An aspartate in an Asp-Thr-Gly motif, the signature of aspartyl proteases, sits in a loop of this binding site. The target is an aspartyl protease from Candidatus Marsarchaeota group 2, possibly a single domain of it, and the binder is an 80-residue miniprotein. All structures and binding outcomes here are computed, not measured.

Target sequence: MRLHLGYWAPQQPIVLEVMLRNPKTGGFLPKQLLILDTGFRGLKAVALSLGTCRRLGLGIKDSKVVRSANGFQDTPVADDVAVEVMGRRVLSNVIVVELDPGLISLDLASSLFDSLEIDFHSGKVWAEIDGTQK

Starting binder: DTIDIGGSISQAAFSRFFDEMLEDAREYLKSKDPEDRKQLRVYMRLLIAYAKSRKDNKDYKLSDKQVKDAYDLYKEYKSQ

Computed backbone of the complex, before any changes:
């Protein structure tokens, strides 16, 4: 099944639209825009701001060292979140990073989608989802 | 296993993040709820780690007031 779920414009990152849900409380944020960050590796995760975690009711449970262009930083790890796209739901780790929009890791994207297609002329990003839950 | 991100966090964003954590910790400090006390413990560990790293990491600028506020909050937390 092929879905239009993302956007791209010249000089801009690839942005995907998802729903985020707290699996414990059912609290959710619809139509959340997250950057597909292919450099976000090493964890099946989203990076969300502290404010977004607060709105979802996610507590902070731990920390992990994260490497960025600025070097290494102790980065809070929040409770897991469900990432939902058109009938598919994947449980994801959450790291707390003050970015707007937040990020989707490559490991998470590969769990959500079979493939992504970027149409640079229209600025549309399409996802292929098998439709079979595993 | 190293966790990487492809971008960088601005100094201003880090400073705001630190202030937000301080405010959350202050609110948790007022609570007797066991779940809030678990959050407070994690917040205090992180805030002190960030305040200590200021001496060794000039890329993450915290003001003297921010550092003092974190240590003052930690002293209050320990007194409980």

The binder's first strand pairs with the target's backbone at Arg67, the next loop passes the target's Asp37, and two helices cover the neighbouring surface. Each step swaps binder residues in the incumbent, the best design so far, and is judged against it.

Step 1 is Ile3→Phe + Phe17→Met + Ala49→Pro. Ile3 lies against the target's Leu43, Lys64 and Val66, Phe17 against its Leu50, Pro76 and Glu98, and Ala49 grazes its Asp74. Predicted binding is weaker. Phe3 reaches further, to the target's Phe40 and Ile95, but Met17 loses Leu50 and Pro49 makes no lasting contact. Proline may disturb the second helix, though the swaps cannot be judged separately.

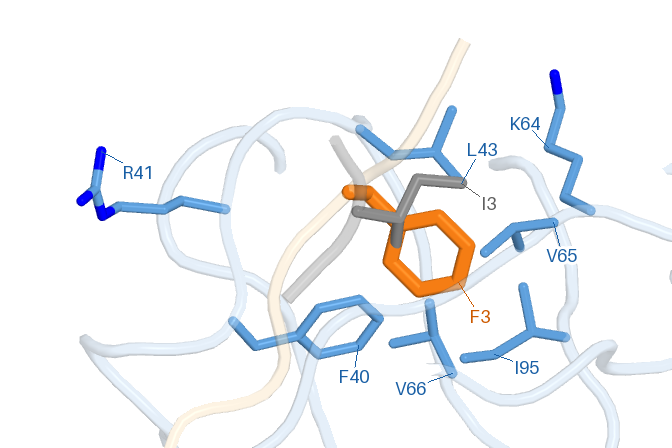
Ile3→Phe near the target's Phe40, Leu43 and Val66, with the old side chain gray, the new one orange and target residues blue. Only one of the repeated predictions is pictured each time, with dashes for its possible hydrogen bonds; the text goes by what most predictions agree on, which may be fewer bonds.

Step 2, Tyr43→Phe, removes the hydroxyl from a second-helix ring that rests on the target's Ile60. The modelled interaction gets much weaker, and the binder cannot be placed reliably. Contact with Ile60 does not explain why the hydroxyl should matter.

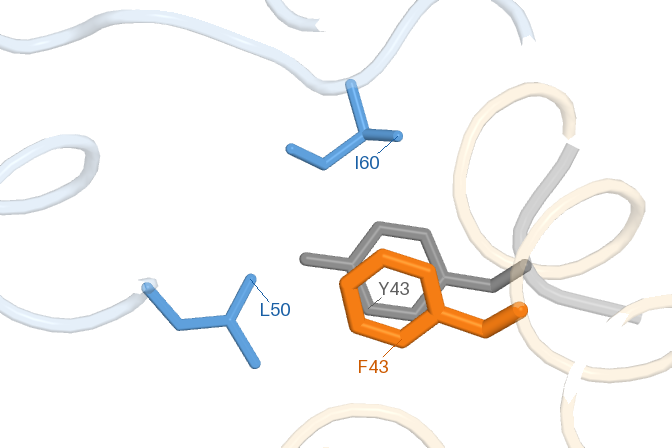
Tyr43→Phe beside the target's Leu50 and Ile60.

Step 3 is Tyr50→Trp. The tyrosine leans on the target's Asp74 and hydrogen-bonds to its backbone. This swap is predicted to impair binding. Tryptophan keeps the bond but shifts its packing to the target's Pro76, suggesting that the larger ring fits less well against Asp74.

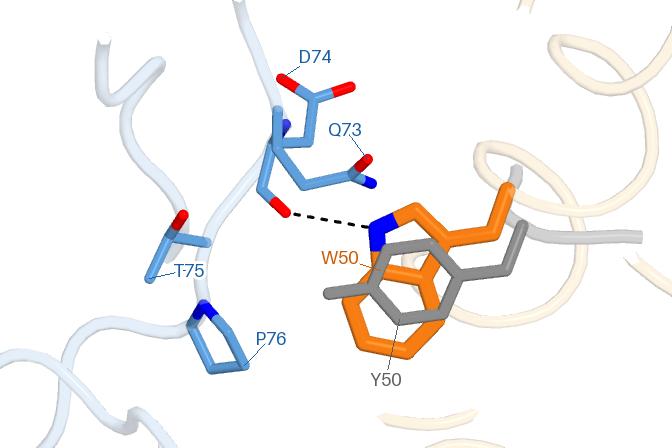
Tyr50→Trp with the target's Gln73, Asp74 and Pro76.

Step 4 combines Ile3→Phe + Ile9→Val, changing the strand residue beside the target's Leu43 and Val66 and a loop residue touching its Val97. The design scores far below the incumbent, with no dependable binding geometry. Phe3 could crowd the strand, or Val9 could be too short.

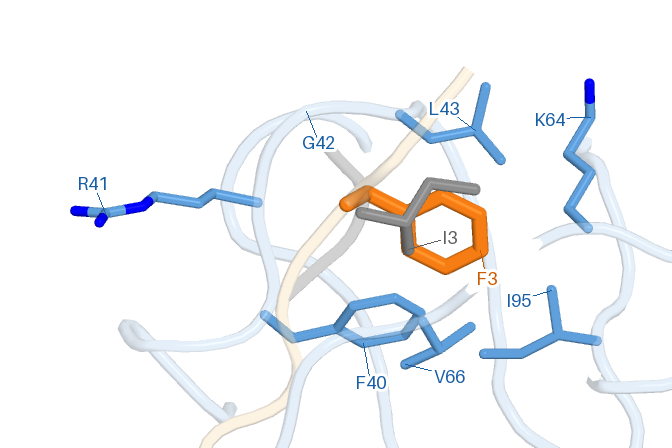
Ile3→Phe among the target's Phe40, Leu43, Val66 and Ile95.

Step 5, Ile5→Val, shortens a strand side chain nestled among the target's Phe40, Val66, Ser68 and Leu103. Predicted binding is far weaker, and the arrangement of the complex becomes uncertain. This largely hydrophobic pocket probably needs isoleucine's extra carbon to fill it.

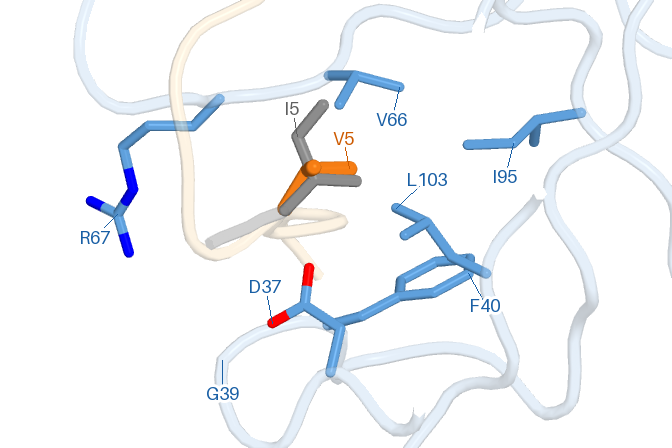
Ile5→Val near the target's Phe40, Val66 and Leu103.

Step 6 makes Ala13→Glu + Glu20→Lys + Asp24→Gly in the first helix. Ala13 brushes the target's Glu98, while both acids form salt bridges with its Arg54. The result is expected to be a much weaker binder, and no convincing complex emerges. Charge is a plausible cause: both bridging acids are gone, and like charges would face Arg54 and Glu98.

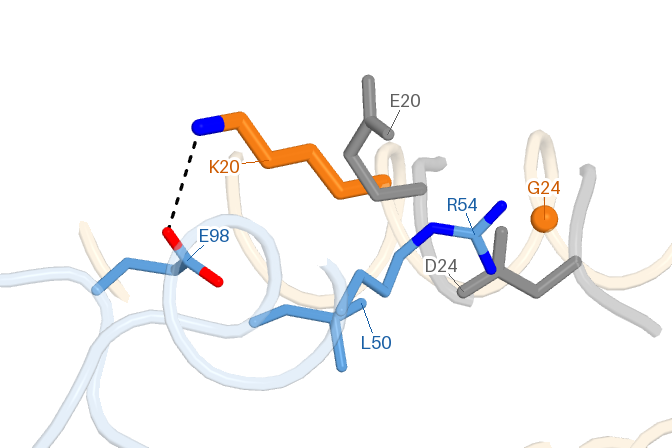
Glu20→Lys and Asp24→Gly with the target's Leu50, Arg54 and Glu98.

Step 7 is Gln39→Met. In the second helix, Gln39 sits against the target's Gly59 and Ile60 and hydrogen-bonds to the Ile60 backbone. The modelled interaction gets far weaker, leaving the binder's position unclear. Methionine is similar in size but lacks the amide, so that bond is probably important.

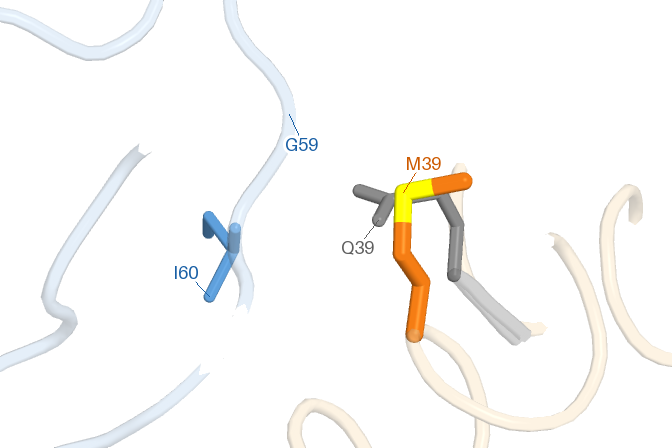
Gln39→Met beside the target's Gly59 and Ile60.

Step 8, Val42→Ala, trims a second-helix residue touching the target's Lys61. The swap is predicted to improve binding. Ala42 meets the target's Ile60 instead, while the binder's Tyr50 gains contact with Gln73 and its Tyr60 with Asn70. A smaller side chain may let the helix settle more comfortably. Ala42 joins the incumbent.

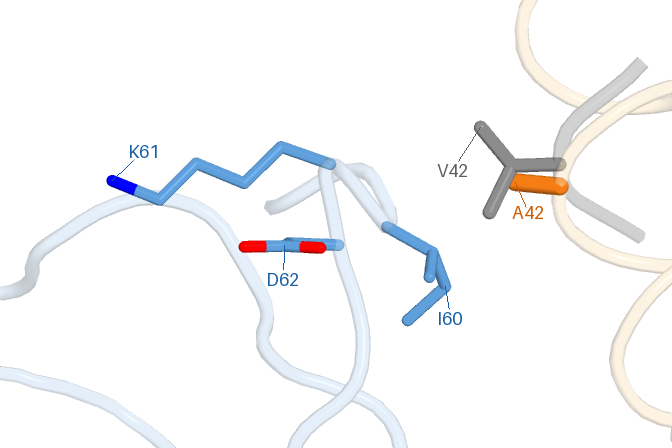
Val42→Ala with the target's Ile60, Lys61 and Asp62.

Step 9 is Thr2→Tyr + Arg45→Thr + Tyr60→Phe. Thr2 touches the target's Arg67, Arg45 forms a salt bridge with its Asp62 and a hydrogen bond with its Ser63, and Tyr60 rests on its Asn70. Predicted binding is much weaker. Tyr2 adds contacts with the target's Val65 and Phe72 and hydrogen-bonds to Arg67, and Phe60 moves to Gln73, but Thr45 holds nothing steadily. The lost salt bridge is a likely contributor.

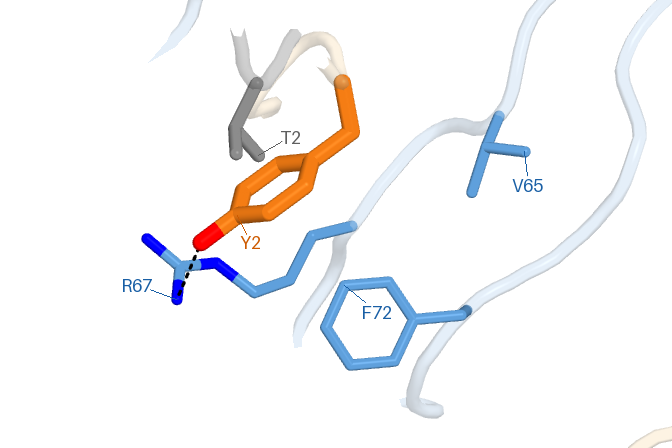
Thr2→Tyr near the target's Val65, Arg67 and Phe72.

Step 10 pairs Gly6→Tyr + Asp24→Glu. The Gly6 backbone hydrogen-bonds to the target's Asp37, and Asp24 bridges to its Arg54. The design scores below the incumbent. Both interactions survive, with extra packing on the target's Gly39 and Arg54, so the contacts leave the result unexplained. The loop may prefer glycine's flexibility.

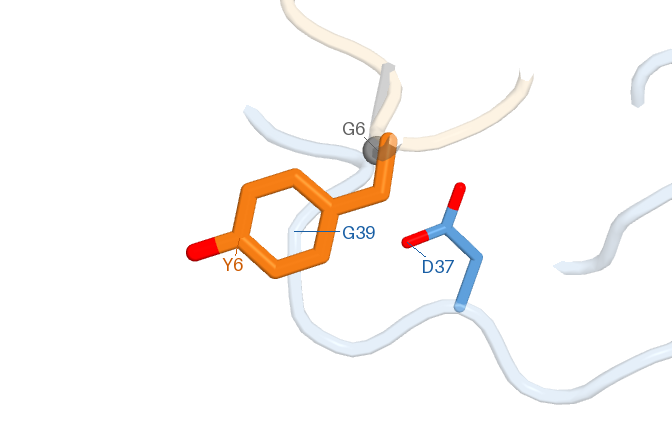
Gly6→Tyr beside the target's Asp37 and Gly39.

Step 11, Gly6→Pro + Tyr60→Val, alters the loop residues that meet the target's Asp37 and Asn70, respectively. It is predicted to impair binding severely, and no trustworthy placement is found. Proline has no backbone NH to offer Asp37, though losing the Tyr60 ring may also matter.

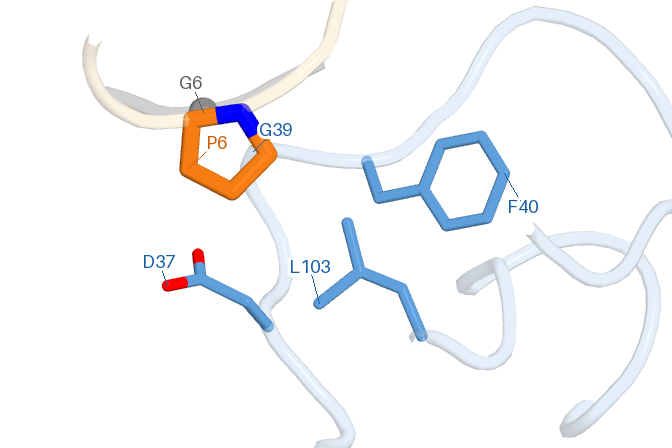
Gly6→Pro with the target's Asp37, Gly39 and Phe40.

Step 12 is Gly7→Ala + Ala49→Arg. Gly7 shares a backbone hydrogen bond with the target's Ala69, and Ala49 only just reaches its Asp74. The modelled interaction gets stronger. Ala7 now bonds through its backbone to the target's Asp37 and touches Leu103, while Arg49 forms a salt bridge with Asp74 and a hydrogen bond with Ser63. Either the added packing or the matched charge could be responsible, and both swaps are kept.

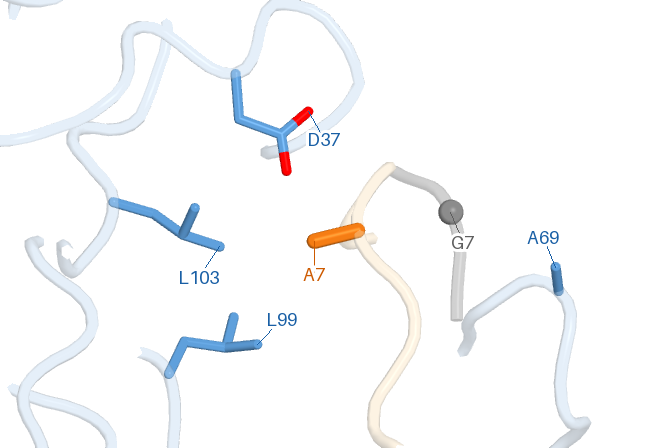
Gly7→Ala near the target's Asp37, Ala69 and Leu103.

Step 13 makes Ile3→Val + Phe17→Leu + Lys58→Pro. Ile3 still contacts the target's Leu43, Lys64 and Val66, Phe17 now touches its Pro76 and Glu98, and Lys58 has no regular partner. The design is expected to be a stronger binder. Val3 adds the target's Phe40, Leu17 regains Leu50, and Pro58 stays clear of the interface. The binder's Gly6 also gains a backbone bond with the target's Gly39. Smaller hydrophobic side chains may seat better, though no swap is tested alone. All three carry forward.

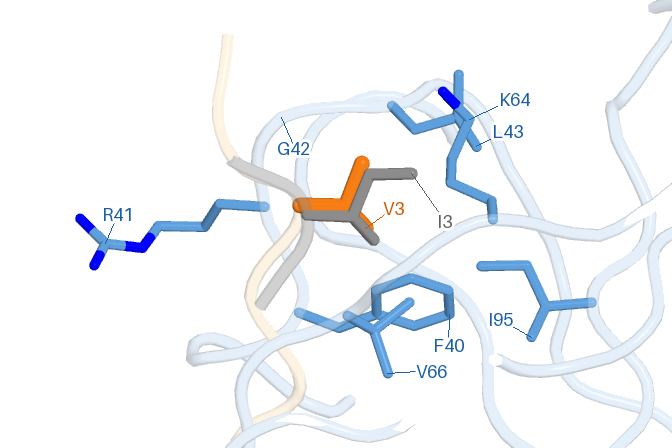
Ile3→Val among the target's Phe40, Leu43, Lys64 and Val66.

Step 14, Ser53→Gly + Asn57→Tyr, changes two residues without persistent target contacts. Predicted binding is essentially unchanged. Neither replacement engages the target, which probably explains the indifference, and the incumbent stays.

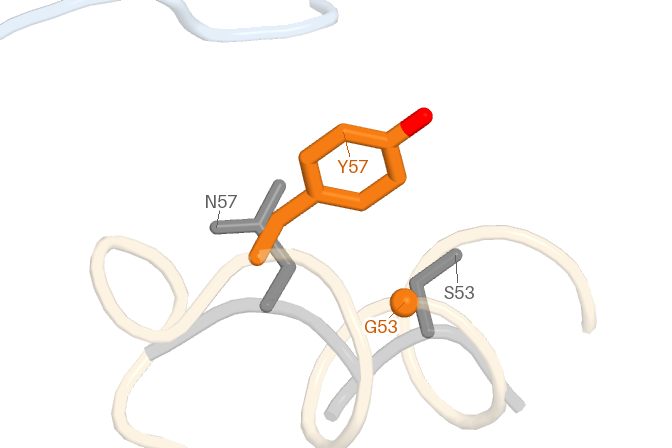
Ser53→Gly and Asn57→Tyr, with no target residue near enough to draw.

Step 15 is Thr2→Leu + Leu17→Ile. Thr2 lies on the target's Arg67, and Leu17 on its Leu50, Pro76 and Glu98. The modelled interaction gets weaker. Leu2 keeps its contact, but Ile17 trades Leu50 and Pro76 for Val96 and Val97, and the binder's Leu46 also loses Pro76. Isoleucine's branching near the backbone may fit this helical position poorly, although Leu2 could contribute.

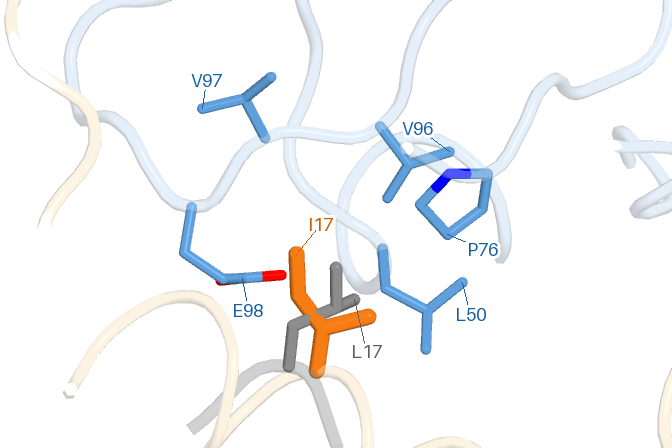
Leu17→Ile with the target's Leu50, Pro76, Val96 and Val97.

Step 16 tries Asn57→Tyr alone, in a loop where the asparagine has no stable target partner. It scores about level with the incumbent and is not kept. The ring merely skims the target's Val65 and Phe72, apparently too lightly to matter.

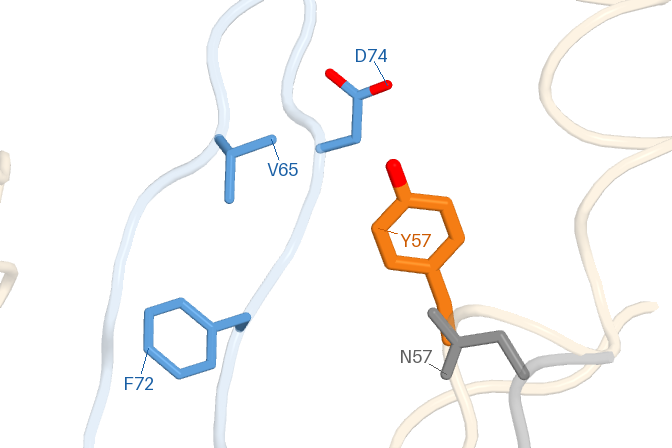
Asn57→Tyr near the target's Val65, Phe72 and Asp74.

The best design comes from step 13 and carries Ile3→Val + Gly7→Ala + Phe17→Leu + Val42→Ala + Ala49→Arg + Lys58→Pro. Its interface is modelled with confidence, and its predicted binding is much stronger than the starting binder's.

Final binder: DTVDIGASISQAAFSRLFDEMLEDAREYLKSKDPEDRKQLRAYMRLLIRYAKSRKDNPDYKLSDKQVKDAYDLYKEYKSQ

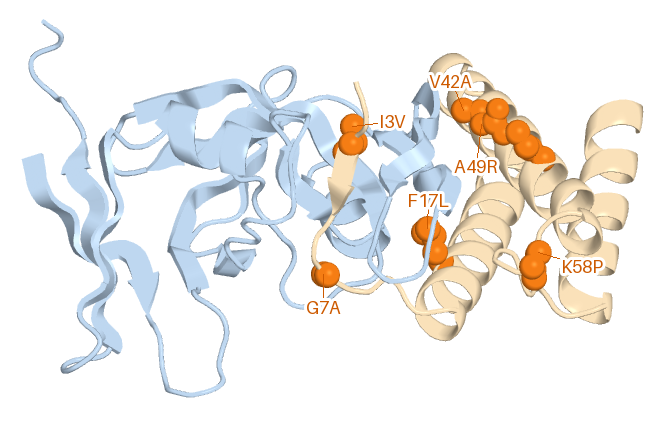
The final complex, with the target pale blue, the binder pale orange and side chains that differ from the start as orange spheres.

The predictions favor a binder strand paired with the target's backbone at Arg41 and Arg67, with Val3 and Ile5 filling the hydrophobic patch around the target's Phe40 and Val66. The following loop does best with small residues, Gly6 and Ala7, whose backbones bond to the target's Asp37. On the helices, the favored design sets Leu17 against the target's Leu50 and Pro76, acids at 20 and 24 opposite Arg54, and arginines at 45 and 49 opposite Asp62 and Asp74, although these preferences come from combined swaps.

Single swaps give firmer evidence: the predictions favor Ile5, the amide of Gln39 and a small Ala42 near the target's Ile60, and tyrosines at 43 and 50. They argue against shortening Ile5, removing the polar group at 39 or 43, or enlarging Tyr50. More tentatively, avoid bulk at 3 and 6, proline at 6 and 49, and the loss of matched charges.